User: The target is a stress-response A/B barrel domain-containing protein from Nyssaceae, possibly a single domain of it: MGKFRSITLIKLKEGDREEECVRMLEEQAKAKGLVIKSIEIEIGEDKITPEPLRHGFTHILMITFHTKEDFVAYRCDPKNAKFPSALSKSIEDLLIFNYEAVEL
The starting design is an antibody Fv, numbered sequentially along each chain: VH: QVQLVQSGAEVKKPGASVKVSCKASGYKFKLHDLNWVRQATGQGLEWMGGMNPYTGETGYAQKFQGRVTMTTNTAISTAYMELSSLRSEDTAVYYCVRDPYIKIYYVPSSDFDPWGQGTLVTVSS VL: QSVLTQPPSASGTPGQRVTISCSGSSSNIGSDDVSWYQQLPGTAPKLLIYSNDNRPSGVPDRFSGSKSGTSASLAIGGLQSEDEADYYCAAWDDSLGGYVVFGGGTRLTVL
How does it sit?

Model: It has no reliably predicted position, so its residues have no known partners on the target. Every structure and binding effect here comes from computation, not experiment. Each round is compared with the incumbent, the best design so far.

User: Round 1 is heavy-chain P108Y, in CDR-H3. Is that favourable for binding?

Model: No, it is predicted to be unfavourable. Trading a rigid proline for an aromatic ring leaves the placement uncertain.

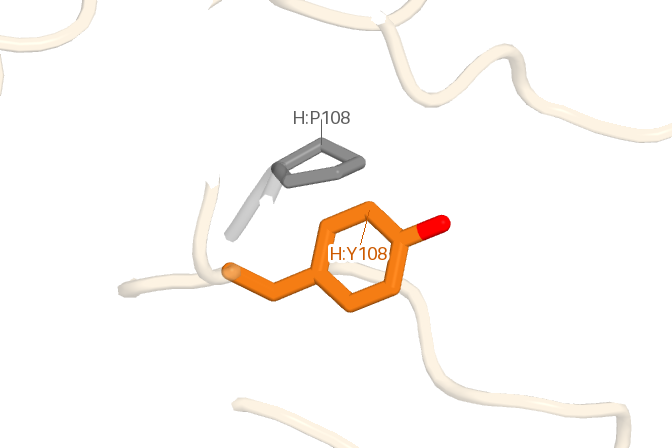
Heavy-chain P108Y, with the old side chain gray and the new one orange; target residues, blue in these close-ups, are too distant to appear. These views use one predicted model apiece and draw its polar contacts as dashes; the text follows the consensus of the predictions, so the two can differ.

User: Round 2 pairs heavy-chain Y54F, in CDR-H2, with V107I, in CDR-H3. Do they weaken binding?

Model: Yes, predicted binding is weaker. Removing a hydroxyl and adding a methylene yields no dependable contacts to explain why.

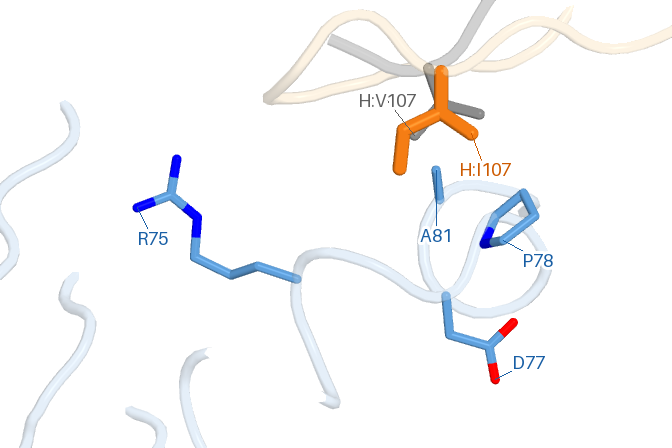
Heavy-chain V107I with target R75, D77, P78 and A81.

User: Any binding penalty from round 3's heavy-chain I102F, also in CDR-H3?

Model: Yes, a predicted penalty. The position remains hydrophobic, but the larger ring does not settle the antibody onto a site.

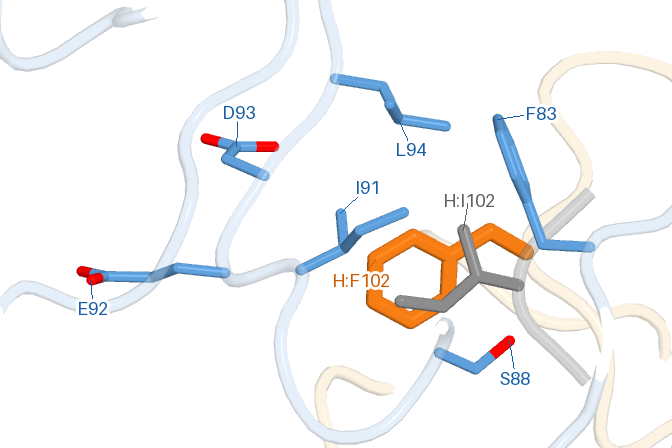
Heavy-chain I102F with target F83, S88, I91 and L94.

User: Does round 4, heavy-chain L31I in CDR-H1 plus Y105D in CDR-H3, enhance binding?

Model: No, it reduces modelled binding. The placement stays unresolved, and the effects of shifting a branch and exchanging a ring for an acid cannot be separated.

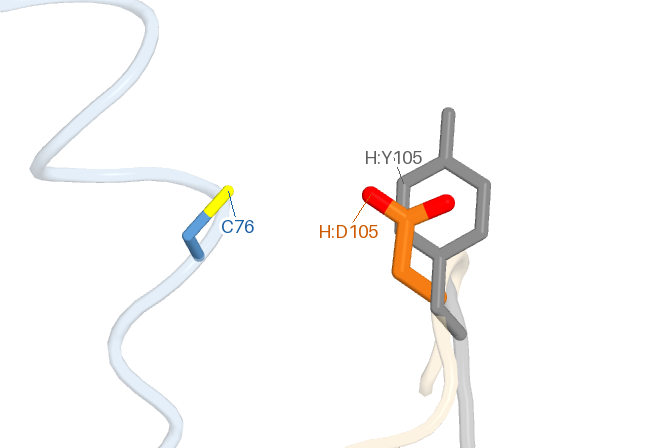
Heavy-chain Y105D near target C76, with the old binder laid onto the new pose.

User: Rate round 5's replacement, heavy-chain I102Y.

Model: Harmful, the prediction suggests, again without a trustworthy pose. Both aromatics trail isoleucine, so this position may prefer a smaller, aliphatic side chain.

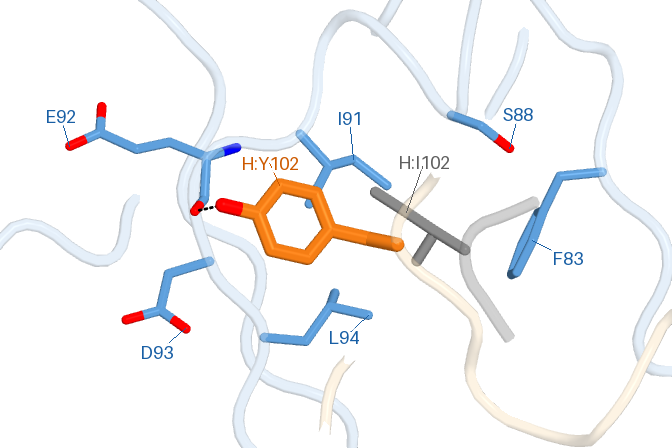
Heavy-chain I102Y with target F83, S88, I91 and L94.

User: Round 6 combines heavy-chain K103W and V107E in CDR-H3. Is that a favourable change?

Model: No, it is computed to be unfavourable. The loop becomes more negative and gains a bulky ring, but no clear interface emerges. The starting design remains the incumbent.

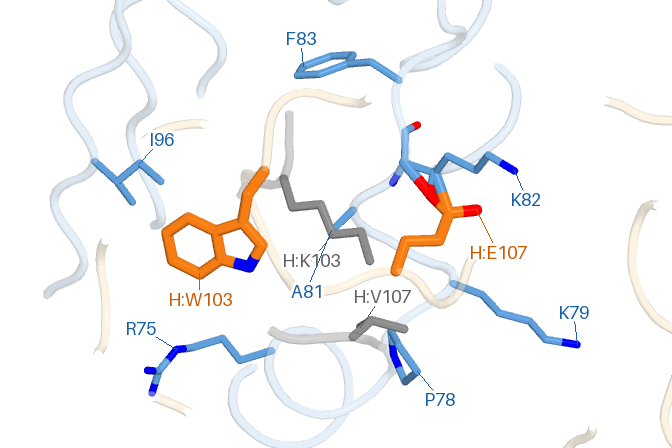
Heavy-chain K103W and V107E with target R75, P78, K79, A81 and K82.

User: Round 7 brings heavy-chain Y101E and K103D to the same loop. Is this a weaker binder?

Model: No, a stronger one in the prediction, and it now has a defined site. Heavy-chain E101 rests against target P84 and S85, hydrogen-bonding to the backbone and side chain of S85. Heavy-chain D103 lies against target A81 and K82, forming a salt bridge with K82.

An acid plausibly suits that lysine better than another lysine does, although neither replacement can be credited alone. Both carry forward.

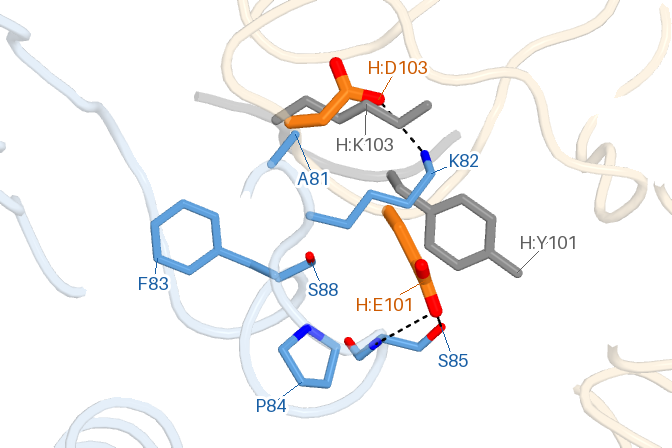
Heavy-chain Y101E and K103D with target A81, K82, P84 and S85.

User: Round 8 makes heavy-chain L31R, D33I and Y105E, plus light-chain framework Y50R. In the incumbent, L31 contacts target D93 and L94, D33 grazes K82, Y105 leans on R75 and A81, and Y50 skims S85 and K89. Any penalty?

Model: Yes, a large predicted penalty, and the defined pose disappears. Putting charges in place of two packing side chains while removing an acid near target K82 could all contribute. The set is dropped.

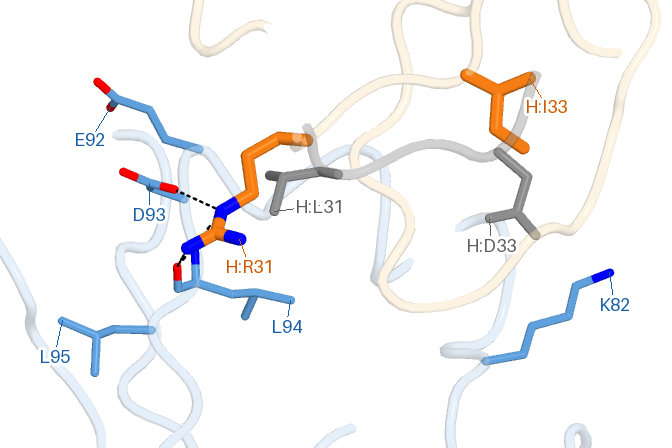
Heavy-chain L31R and D33I with target K82, D93 and L94.

User: Round 9 is heavy-chain L31A and I102P. L31 touches target D93 and L94. I102 nestles against target F83, S88 and I91, and its backbone hydrogen-bonds to S88 and to the F83 backbone. Does this variant enhance binding?

Model: No, predicted binding falls sharply and the placement becomes unreliable. Proline lacks a backbone NH and restricts the loop's shape, which may disrupt those bonds. Alanine also offers less packing surface, so the blame may be shared.

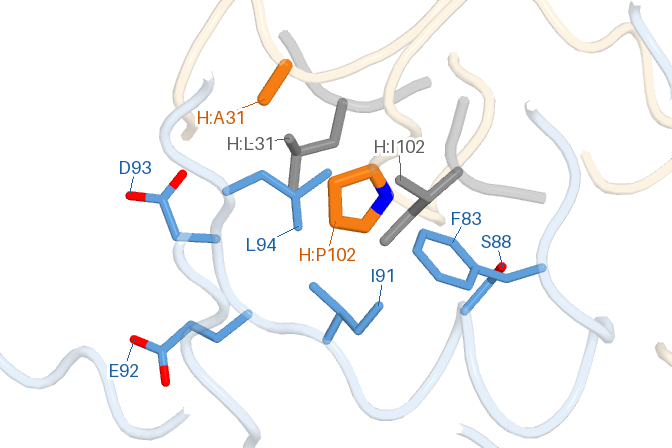
Heavy-chain I102P and L31A with target F83, S88, I91, D93 and L94.

User: Rate round 10: heavy-chain Y54F, E101L, I104V and S109W. Y54 and I104 both touch target I96, and I104 shares a backbone hydrogen bond with A81. E101 engages target P84 and S85, while S109 only brushes K82.

Model: Very harmful by the prediction, with no settled pose left. Leucine's side chain cannot hydrogen-bond to target S85, valine has less reach, and tryptophan may crowd the loop. No single cause is isolated.

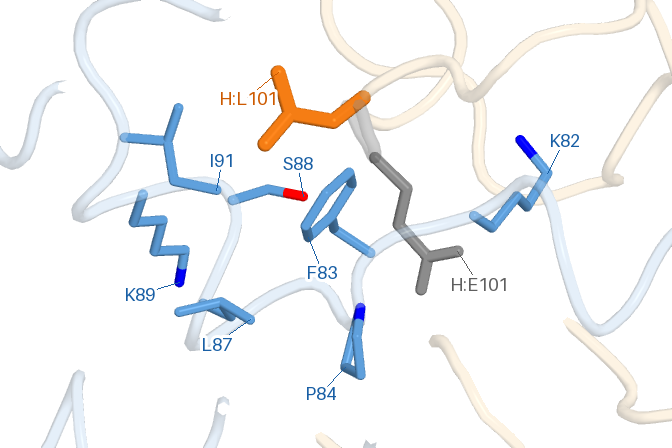
Heavy-chain E101L with target K82, F83, P84 and S88, the variant laid onto the earlier design's pose.

User: Round 11 tries heavy-chain Y54N, E101R, D103E and S109A. The old residues meet target I96, P84 and S85, A81 and K82, and, faintly, K82, respectively. Is it favourable?

Model: No, it is modelled as unfavourable, and the placement is again uncertain. Reversing the charge at 101 near target K82 is one plausible cause, and losing the ring against I96 is another. Round 7's design stays the incumbent.

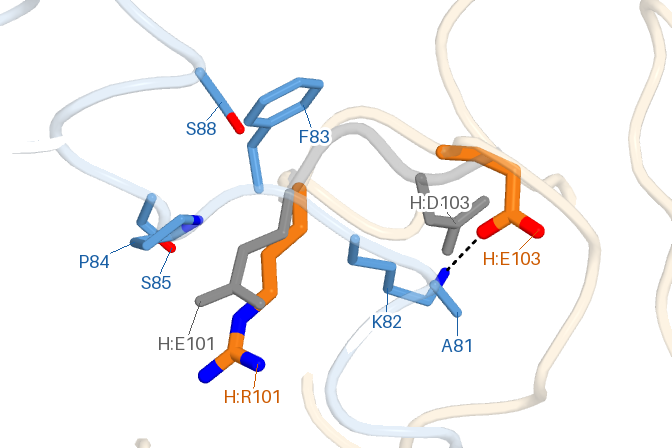
Heavy-chain E101R and D103E with target A81, K82, P84 and S85.

User: Round 12 is heavy-chain H32Y, in CDR-H1, where histidine has no consistent partner. Does it weaken binding?

Model: No, it is predicted to strengthen it. Y32 lies against target S88 and hydrogen-bonds to its backbone, probably because tyrosine reaches farther.

Other heavy-chain contacts shift too. K28 trades packing on target D93 for a hydrogen bond to the E92 backbone, E101 gains F83, and I104 gains L94, while L31 lets go of D93 and L94. This lone replacement earns the credit and joins the incumbent.

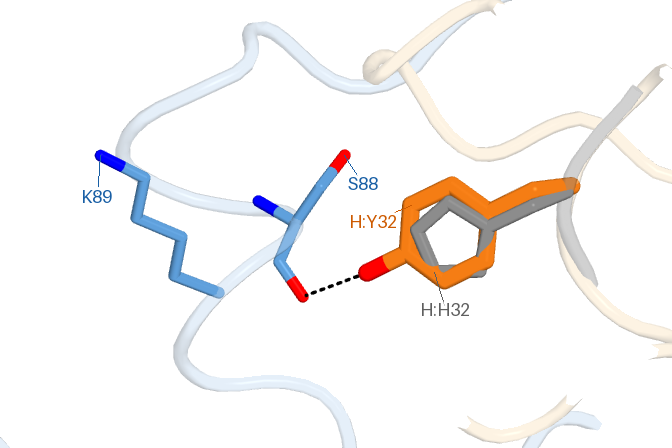
Heavy-chain H32Y with target S88 and K89.

User: Round 13 combines heavy-chain P100L and P108Y. P100 only grazes target S85 and S88, and P108 does likewise with P78 and K82. Any penalty?

Model: None is predicted, and no real bonus either. L100 packs against target S85. Y108 meets target P78, K79 and K82, with a hydrogen bond from its backbone to K82.

However, heavy-chain D33 and E57 lose salt bridges to target K82 and R75, and K28 loses its bond to E92. Gains and losses may cancel, and the incumbent stays.

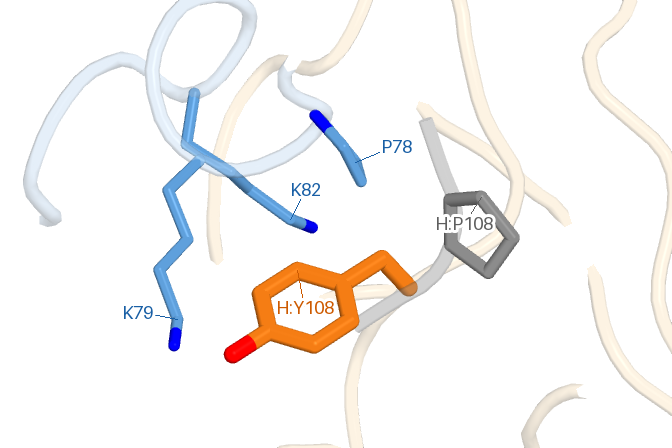
Heavy-chain P108Y with target P78, K79 and K82.

User: Round 14 makes heavy-chain K30R, D103N and P108Y, plus light-chain S31G in CDR-L1. K30 and D103 form salt bridges with target D93 and K82, P108 brushes P78 and K82, and the S31 backbone hydrogen-bonds to K79. Does it enhance binding?

Model: No, computed binding is essentially unaltered, so none is kept. R30 retains the bridge and adds a hydrogen bond to the target's L94 backbone. N103 hydrogen-bonds to target K82, while heavy-chain E101 takes up a salt bridge with it, perhaps compensating for the lost charge. Y108 and G31 make no lasting contact, and the D33 and E57 bridges again disappear.

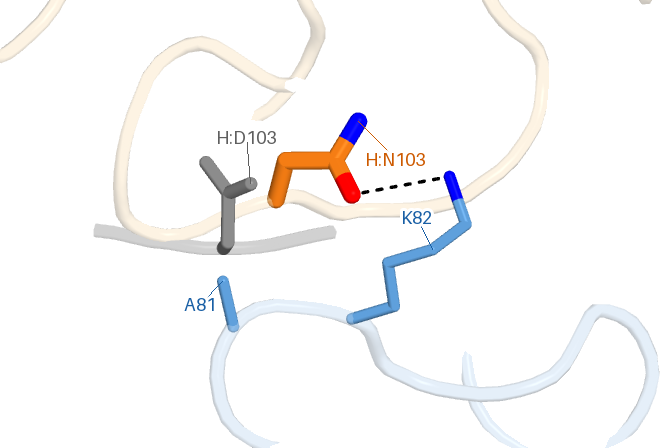
Heavy-chain D103N with target A81 and K82.

User: Rate round 15: heavy-chain Y106T and P108Y, with light-chain S31G and, in CDR-L3, V100T. Y106 and V100 have no regular partners, P108 skims target P78 and K82, and S31 bonds to K79.

Model: Beneficial, according to the prediction, and all four are kept. Y108 packs against target P78 and K82, its backbone hydrogen-bonding to K82. T106 lightly touches target R75, C76 and A81, G31 grazes K79, and T100 has no steady partner. Heavy-chain L31 regains target D93 and L94, and K28 returns from E92 to D93, though the D33 and E57 bridges are lost.

A smaller residue at 106 may help the loop settle. Still, P108Y brings no gain in its other settings, and the contacts do not single out a cause.

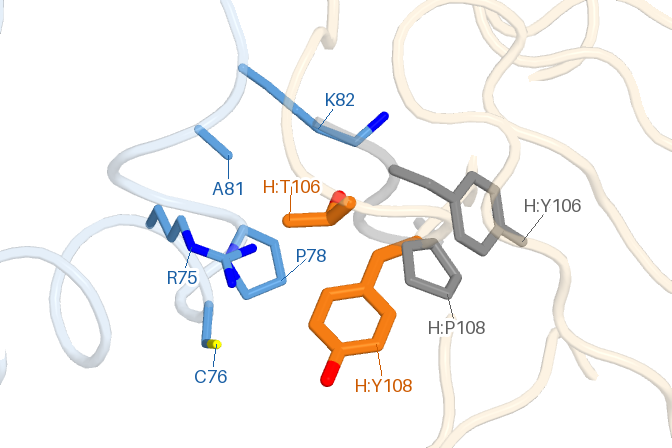
Heavy-chain P108Y and Y106T with target R75, C76, P78, A81 and K82.

User: Which design is best overall?

Model: Round 15's, with heavy-chain H32Y, Y101E, K103D, Y106T and P108Y and light-chain S31G and V100T. It is predicted to bind far better than the start, with moderate confidence in the interface: VH: QVQLVQSGAEVKKPGASVKVSCKASGYKFKLYDLNWVRQATGQGLEWMGGMNPYTGETGYAQKFQGRVTMTTNTAISTAYMELSSLRSEDTAVYYCVRDPEIDIYTVYSSDFDPWGQGTLVTVSS VL: QSVLTQPPSASGTPGQRVTISCSGSSSNIGGDDVSWYQQLPGTAPKLLIYSNDNRPSGVPDRFSGSKSGTSASLAIGGLQSEDEADYYCAAWDDSLGGYTVFGGGTRLTVL

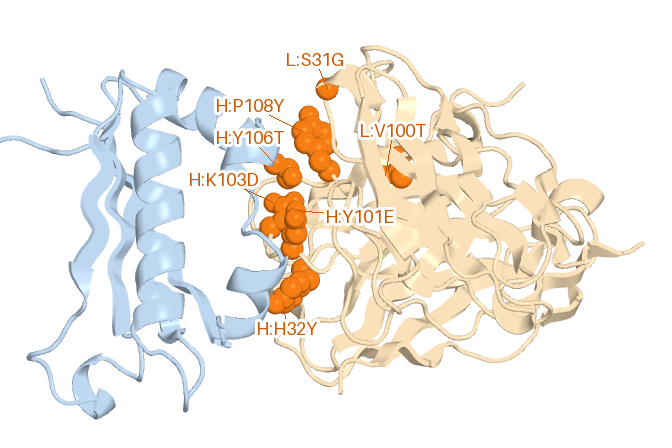
The final complex, target pale blue and binder pale orange, with side chains that differ from the start as orange spheres.

User: What does this target want from a binder?

Model: The predictions favour a heavy-chain interface led by CDR-H3, with acids around the target's loop residue K82. Heavy-chain D99 forms the final salt bridge, and E101 and D103 pack alongside, though asparagine at 103 appears tolerable in one combination.

They also favour aliphatic heavy-chain I102 against target F83, S88 and I91, with its backbone free to hydrogen-bond. Heavy-chain L31, Y54 and I104 supply hydrophobic cover for target strand residues L94 and I96, and basic K28 pairs with D93. On the target's helices, heavy-chain Y32 meets S88, Y105 meets R75 and A81, and Y108 meets P78. Y32 is the only gain traced to a single replacement.

Aromatics at heavy-chain 102 are disfavoured in the starting design. Proline there, leucine or arginine at 101, and replacements of L31, Y54 or Y105 also look best avoided, though that evidence comes only from combinations.